The target is dephospho-CoA kinase from Selenomonadales.

Target sequence: MMVIIGLTGGIASGKSSVSAVLKECGALVIDADEVARQAVQPQQPAWYKIIGNFGRTVLLEDDQIDRKQLGNIIFHDPVKKLLLEQSTHPYILQLVQERIAQGKNEGYDIIVLDVPLLFEVGWDKMADQIWVVYVSKATQLARLMQRDRLSDLEALVRIGSQMSLEEKKARADLVIDNGDTPECTREQVIQACNRVRNQAGEQQK

Starting nanobody, numbered sequentially along the chain: QVQLVESGGGLVQAGGSLRLSCAASGSILSANAVGWYRQAPGKQRELVAAITIGGEIYYADSVKGRFTLSRDNAKNTVYLQMNSLKPEDTAVYYCNVRRGDDYWGQGTQVTVSS

Co-folded model of the target and the binder:
Amino acid sequence: MMVIIGLTGGIASGKSSVSAVLKECGALVIDADEVARQAVQPQQPAWYKIIGNFGRTVLLEDDQIDRKQLGNIIFHDPVKKLLLEQSTHPYILQLVQERIAQGKNEGYDIIVLDVPLLFEVGWDKMADQIWVVYVSKATQLARLMQRDRLSDLEALVRIGSQMSLEEKKARADLVIDNGDTPECTREQVIQACNRVRNQAGEQQK
Amino acid sequence: QVQLVESGGGLVQAGGSLRLSCAASGSILSANAVGWYRQAPGKQRELVAAITIGGEIYYADSVKGRFTLSRDNAKNTVYLQMNSLKPEDTAVYYCNVRRGDDYWGQGTQVTVSS
Repeated sequence: MMVIIGLTGGIASGKSSVSAVLKECGALVIDADEVARQAVQPQQPAWYKIIGNFGRTVLLEDDQIDRKQLGNIIFHDPVKKLLLEQSTHPYILQLVQERIAQGKNEGYDIIVLDVPLLFEVGWDKMADQIWVVYVSKATQLARLMQRDRLSDLEALVRIGSQMSLEEKKARADLVIDNGDTPECTREQVIQACNRVRNQAGEQQK
Repeated sequence: QVQLVESGGGLVQAGGSLRLSCAASGSILSANAVGWYRQAPGKQRELVAAITIGGEIYYADSVKGRFTLSRDNAKNTVYLQMNSLKPEDTAVYYCNVRRGDDYWGQGTQVTVSS
């Protein structure tokens, strides 16, 4: 029995360290940002759609999509924003579903959709369970200030530019607390994986 | 192109007031975190006030109690009411929208004479 886990977190919550432990536990981790980048590589279907709808002026010299230029084009233009989403979203979703199916065929019992904006993009609907990597707002603030060398005011505004971790936590099936040592986080992830595997075995019986 | 337009700057005596406006087309200012920054000659640009997506408003300590940020979603405009102005408030004031990248207006000059 395969279980699909939607993994998310917030700015500076340390989601990548949790996904690394999940890989060590034998889970297939599907990185949504990597899939999105793959979907728009030169000569992919979404790439042709983008060129057809926006012209070749949105390409860099190596035919990669100029993401900054596209961002500027769609910033004030909801019609063009919708057009970009229609050009890309079906192909990104198709690639994610293909990777899930391949992981099932390869015998993975746990597949993780690693999605920073899981709720915001509606991908929580694809998961059997939602896991949130959580730290307090105070910890987010301290880690973001150190990581990006920001004042407290700048860091607060960046935290406030996304759905709050408290809101994400309230919607989670499992909360991984990443506010203590890496060893504590690792132990929680391993125990969570074991619990999922045990529950799958119990339901088969 | 991103088009954020600041207005309302000018020359004012210390103790006076000014109201800055930041206007944009569409719903950009109601849908995103919006900040007011300032840059005095020879200094780095600094954040003075901001409103988050959730509507929380933050102020730099140097302006707290004197400046008030507000947002009019119907006009897609963000305001900065600046009271009790000091010569140290002299700067070019910029509107910023954070939507992945930072988007900036061209700025409006505020000069506070003693």

All structures and binding outcomes here are computer predictions, not measurements.

## Mutant 1

Problem: With the starting nanobody as the template, is Y59M/R99L predicted to be a weaker or stronger partner?

Solution: Weaker, it appears, with no reliable pose. In CDR3, R99 packs on target F75 and hydrogen-bonds to its backbone, despite the like charge of target K81 nearby. Leucine's side chain cannot make that bond. Y59 in CDR2 only grazes target L153, but either replacement could be responsible.

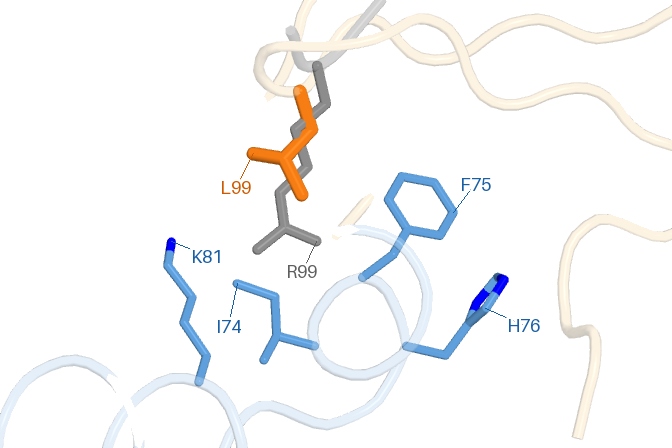
R99L near target I74, F75, H76 and K81, with the old side chain gray, the new one orange and target residues blue. Throughout, dashed lines are the polar contacts of just the one model drawn; some don't hold up in repeat predictions, and the text doesn't count them.

## Mutant 2

Problem: What is A33P/R98Y likely to do to binding?

Solution: Likely enhance it greatly, so this becomes the template. In CDR1, A33 only brushes target V157 and S161, while proline packs on both. R98 in CDR3 forms a salt bridge with target E154 but sits against the positive R158. Tyrosine gives up that bridge and packs on target R158 and S161.

Binder D102 now pairs with R158, and binder I53 reaches target Q162, though a few packing contacts elsewhere disappear. Relieved repulsion and a closer fit to this helix probably help, in unknown shares.

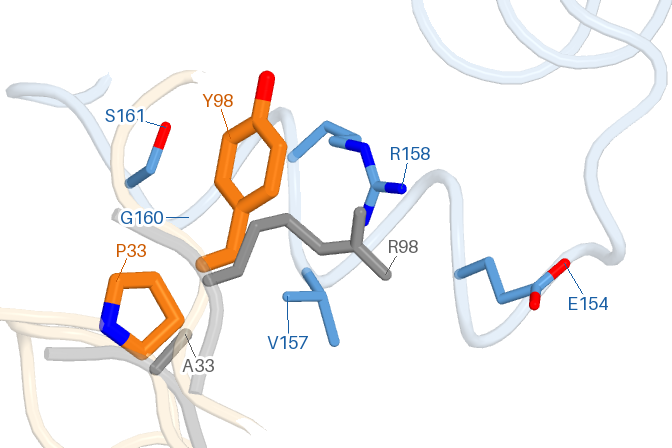
R98Y and A33P beside target E154, V157, R158 and S161.

## Mutant 3

Problem: Would A50N/Y103H likely compromise the binder's hold?

Solution: Yes, likely severely, and no dependable pose emerges. A50 in CDR2 lies at the edge of target V157, while Y103 in CDR3 packs on target G71, N72 and F75. Histidine may cover that patch poorly, or asparagine may be too polar beside valine.

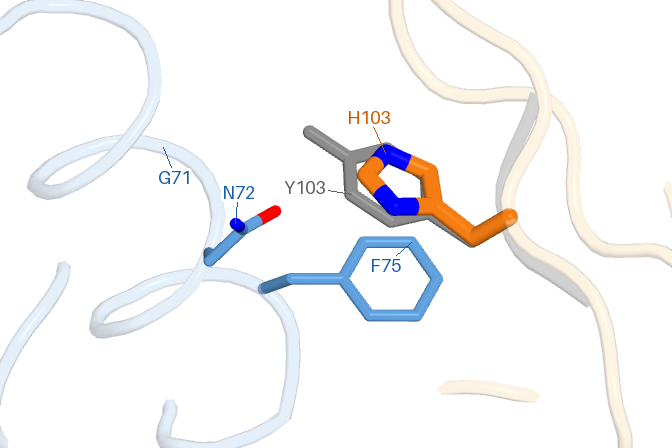
Y103H near target G71, N72 and F75.

## Mutant 4

Problem: What is the predicted binding consequence of Y58R/Y103F?

Solution: Decline. F103 keeps the tyrosine's packing. In CDR2, R58 still touches target L156, but trades a hydrogen bond to target K137 for a like-charge encounter, a plausible cost. Binder I53 also loses its backbone bond to target G160 and its packing on Q162.

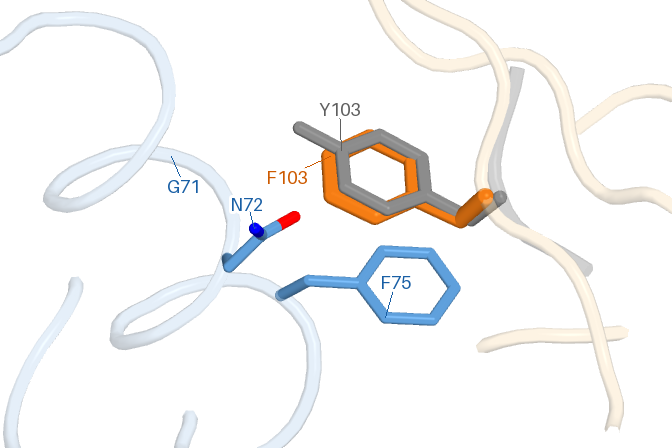
Y103F beside target G71, N72 and F75.

## Mutant 5

Problem: Is Y59T/D102G worth making?

Solution: Probably not; binding is predicted to fall sharply, with no convincing pose. Glycine removes the CDR3 carboxylate that pairs with target R158 and may loosen the loop. Y59's faint contact explains little, although it is replaced in two unfavorable mutants and could support the fold.

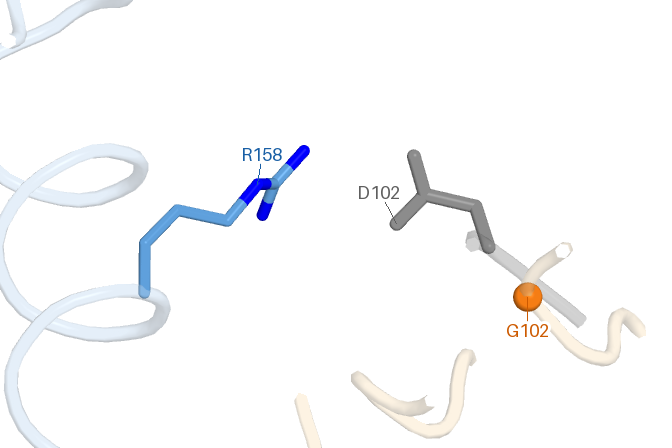
D102G near target R158, laid onto the template's pose.

## Mutant 6

Problem: Is Y98P/R99Y expected to make a better binder?

Solution: No, a much worse one, which the model cannot place reliably. Y98 packs on target R158 and S161, and R99 on target F75 and K81. Proline removes the aromatic ring and restricts the CDR3 backbone, which could mask any benefit from Y99.

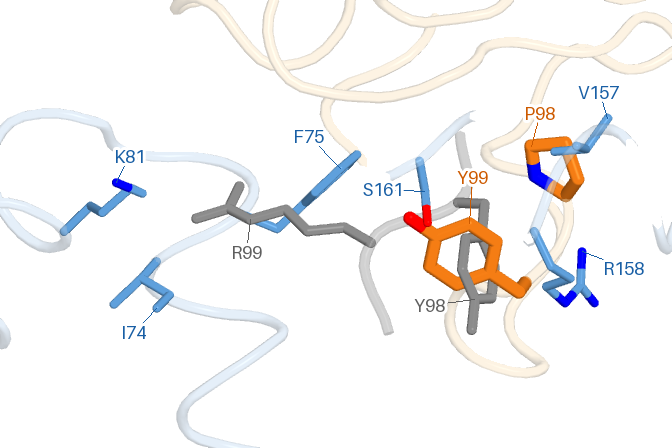
R99Y and Y98P near target F75, K81, R158 and S161, laid onto the template's pose.

## Mutant 7

Problem: Is I53Q/Y98Q predicted to be a weaker or stronger partner?

Solution: Far weaker, it appears, and its placement is uncertain. I53 in CDR2 packs on target S161 and Q162 and makes a backbone-to-backbone hydrogen bond with G160. Flexible, polar glutamines probably pack less well than this isoleucine and the neighboring Y98 ring.

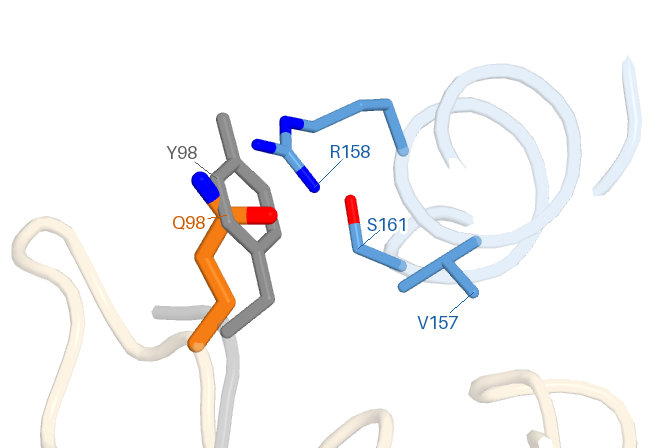
Y98Q near target V157, R158 and S161, laid onto the template's pose.

## Mutant 8

Problem: What is I53Y/Y98R likely to do to binding?

Solution: Likely diminish it greatly, leaving no trustworthy pose. Restoring R98 would return a positive charge beside target R158. Tyrosine may also be too bulky where I53 meets target S161 and Q162.

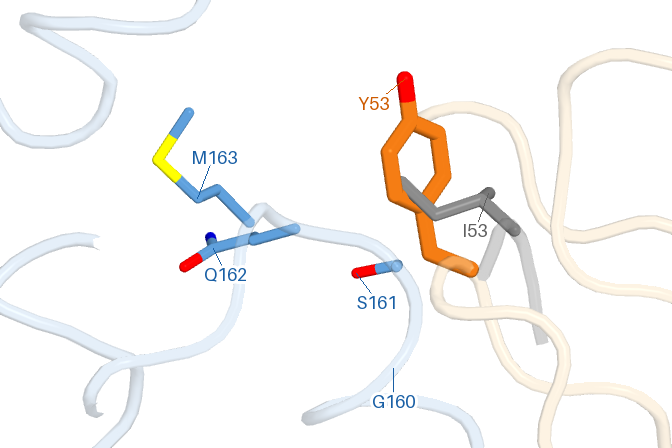
I53Y near target G160, S161 and Q162, laid onto the template's pose.

## Mutant 9

Problem: Would T52S/Y59W likely compromise the hold?

Solution: Yes, probably badly, as no clear pose is found. T52 in CDR2 packs on target G160, and serine lacks its methyl group. Y59 scarcely reaches target L153, yet all three mutants replacing it fare poorly, suggesting a role that its contacts do not reveal.

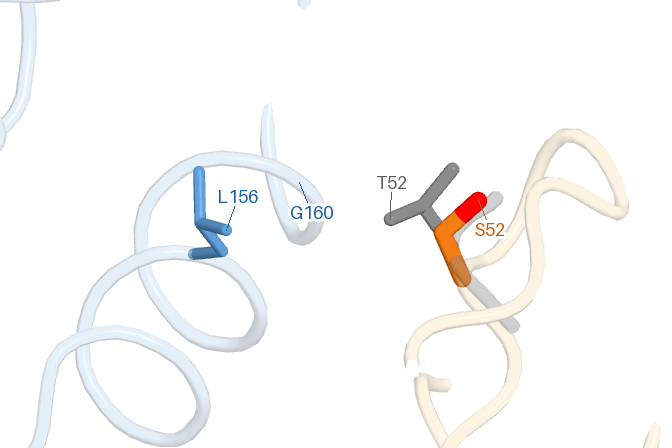
T52S near target L156 and G160.

## Mutant 10

Problem: What is the predicted binding consequence of G54N/Y58H?

Solution: Improvement, and this is the new template. Position 54 in CDR2 has no lasting target contact with either residue. H58 loses the hydrogen bond to target K137 but packs on L153 as well as L156. That bond thus seems dispensable, and a mostly neutral ring may suit this spot better than arginine. The contacts do not settle which replacement helps.

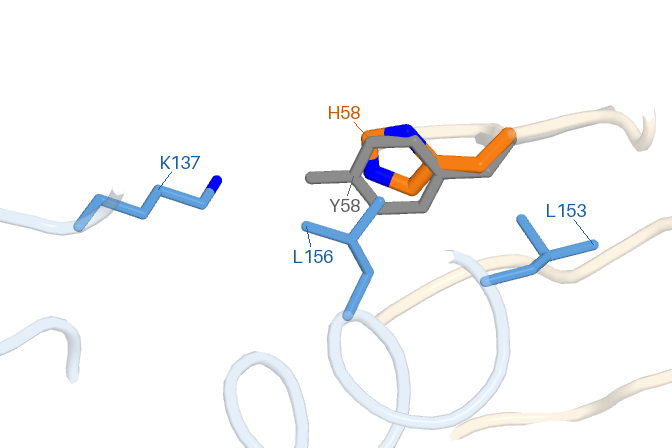
Y58H beside target K137, L153 and L156.

## Mutant 11

Problem: Is V97F/Y103L worth making?

Solution: Probably not; a steep drop in binding is predicted, without a credible pose. Both original CDR3 residues pack on target F75. Phenylalanine may crowd the space that valine fills, while leucine gives up a flat aromatic face.

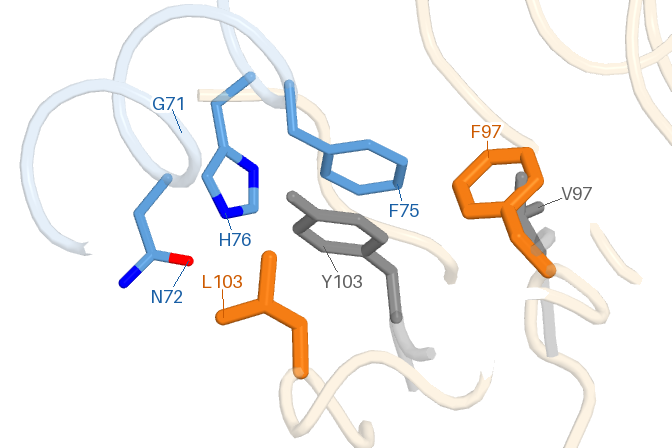
Y103L and V97F near target G71, N72, F75 and H76, laid onto the template's pose.

## Mutant 12

Problem: Is N54H/R99F expected to make a better binder?

Solution: Yes, it is, and it takes over as the template. Where N54 makes no steady contact, H54 packs on target G160 and hydrogen-bonds to the backbone of Q162. F99 gives up arginine's bond to the target I74 backbone but packs on I74, F75 and K81. An uncharged ring plausibly suits this hydrophobic patch bordered by lysine.

Framework Y37 also regains a hydrogen bond to target E154. Either replacement, or both, may drive the gain.

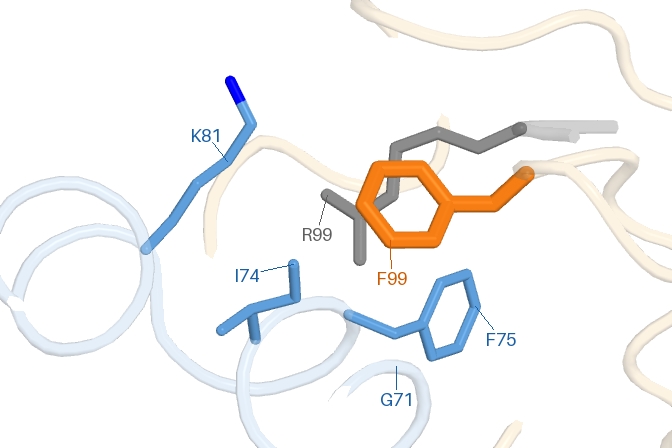
R99F beside target I74, F75 and K81.

## Mutant 13

Problem: Is I53V/Y103H predicted to be a weaker or stronger partner?

Solution: Much weaker, it appears. V53 keeps target S161 but loses Q162 and the backbone bond to G160. In this template, Y103 hydrogen-bonds to the backbones of target G71 and N72 and packs on N72 and F75; histidine keeps only F75. Binder Y98 also slips off target S161. Both shorter side chains seem to lack the necessary reach.

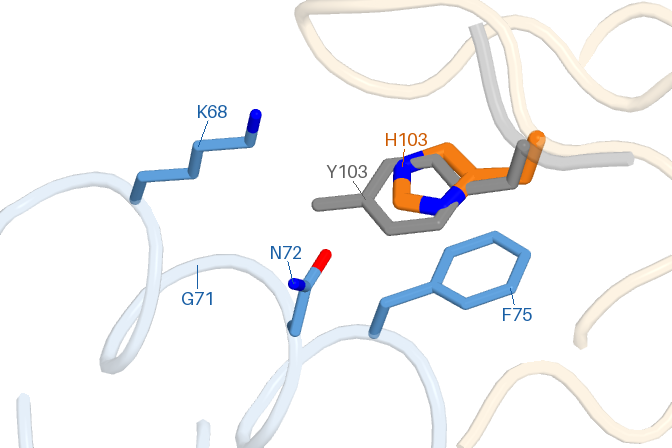
Y103H near target K68, G71, N72 and F75.

## Mutant 14

Problem: What is Y98T/Y103W likely to do to binding?

Solution: Likely diminish it sharply, with the pose left unresolved. Threonine is probably too small to span target V157, R158 and S161 as Y98 does. Tryptophan remains aromatic but lacks the hydroxyl that Y103 can offer the target backbone at G71 and N72.

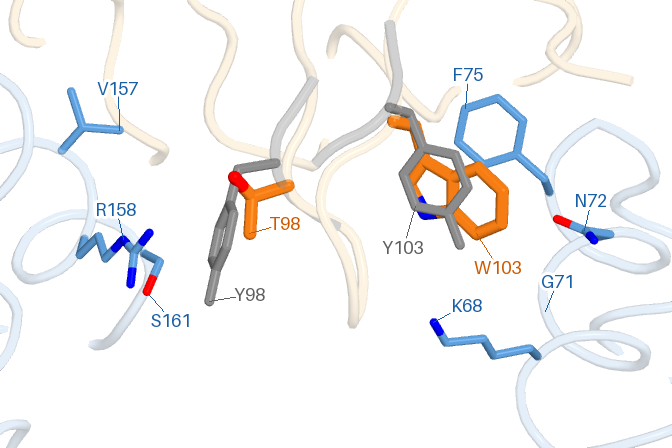
Y103W and Y98T near target G71, N72, F75, V157, R158 and S161.

## Mutant 15

Problem: Would H54S/F99D likely compromise the hold?

Solution: Yes, it likely would. S54 loses histidine's contacts with target G160 and Q162. D99 merely skims target F75 and forms no salt bridge with K81, suggesting that this patch favors packing over an opposite charge. The bond from binder Y37 to target E154 disappears too.

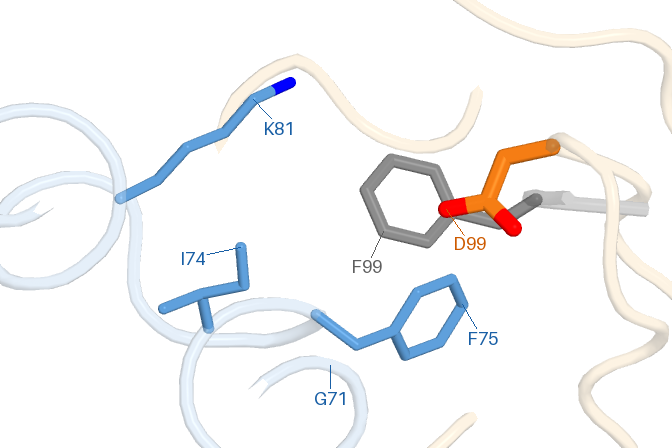
F99D near target I74, F75 and K81.

## Mutant 16

Problem: What is the predicted binding consequence of I53Q/D102Q?

Solution: Decline, and a large one, with no settled pose. Neutral Q102 cannot keep the salt bridge to target R158. Q53 again puts a polar side chain where isoleucine packs on target S161 and Q162. Both may contribute.

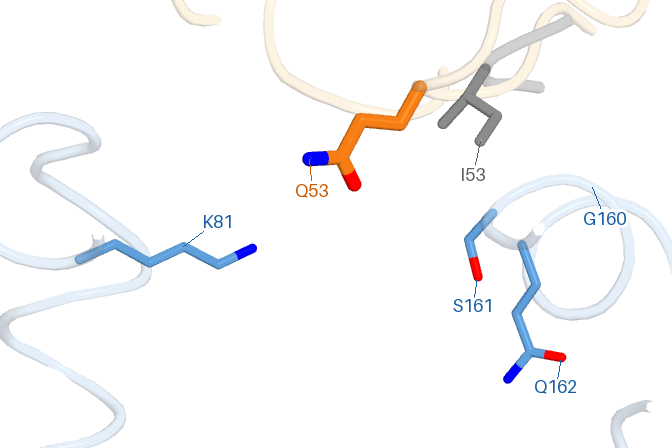
I53Q near target G160, S161 and Q162.

## Mutant 17

Problem: Is Y98W/D102Y worth making?

Solution: Probably not; binding is predicted to fall heavily, and the pose is unreliable. Both original residues engage target R158, one by packing and one by charge. Two larger aromatics remove the salt bridge and may crowd the arginine, so tryptophan alone cannot be judged.

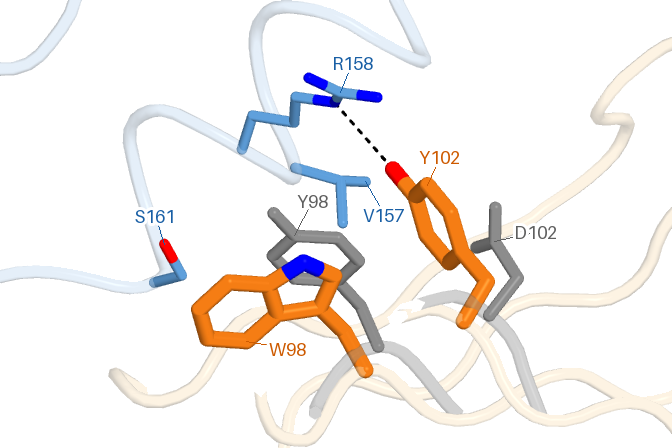
Y98W and D102Y near target V157, R158 and S161.

## Mutant 18

Problem: Is H54Y/Y98I expected to make a better binder?

Solution: No, a far worse one, lacking a well-defined pose. Tyrosine may be too long to reproduce the bond from H54 to the target Q162 backbone. Isoleucine is hydrophobic but lacks the flat ring that Y98 lays against target V157, R158 and S161.

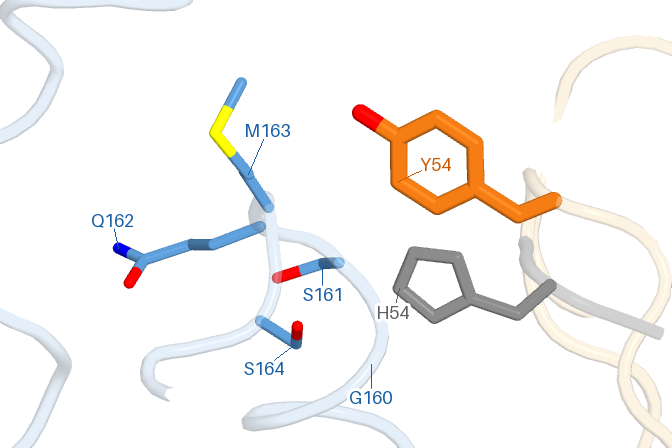
H54Y near target G160, S161, Q162 and M163.

## What the target wants

The best design is mutant 12, which carries A33P/G54H/Y58H/R98Y/F99 in place of the starting residues, the last replacing R99. Its interface is confidently modelled, and it is predicted to bind far better than the start.

Final sequence: QVQLVESGGGLVQAGGSLRLSCAASGSILSANPVGWYRQAPGKQRELVAAITIHGEIHYADSVKGRFTLSRDNAKNTVYLQMNSLKPEDTAVYYCNVYFGDDYWGQGTQVTVSS

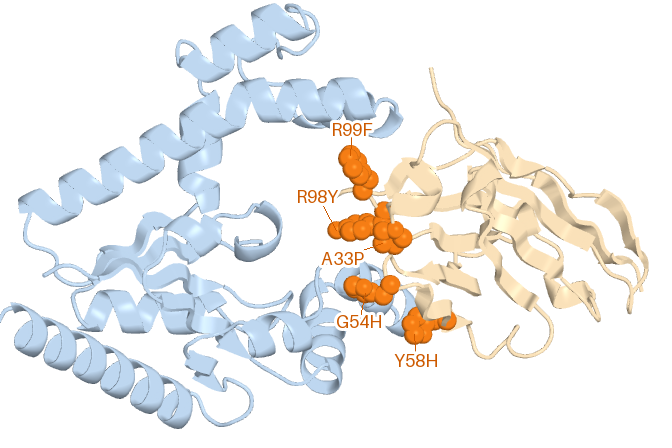
The final complex, with the target pale blue, the binder pale orange and side chains that differ from the start as orange spheres.

Around target F75, the predictions favor hydrophobic packing from binder I28, V97, F99 and Y103, with that tyrosine also bonding to the target backbone at G71 and N72. Along the helix carrying target V157, R158 and S161, they favor compact P33, aromatic Y98 and negatively charged D102.

Where that helix gives way to a loop, at target G160 to Q162, they favor binder T52 and I53 for close packing and H54 for a backbone hydrogen bond. Binder H58 covers target L156, E56 pairs with target K137, and framework Y37 and L47 meet target E154.

The predictions argue against positive charges facing target R158 or K137, an acid at binder position 99, losing the charge of D102, and replacing I53, Y59, Y98 or Y103. Since every mutant carries two replacements, these preferences for individual positions remain inferences.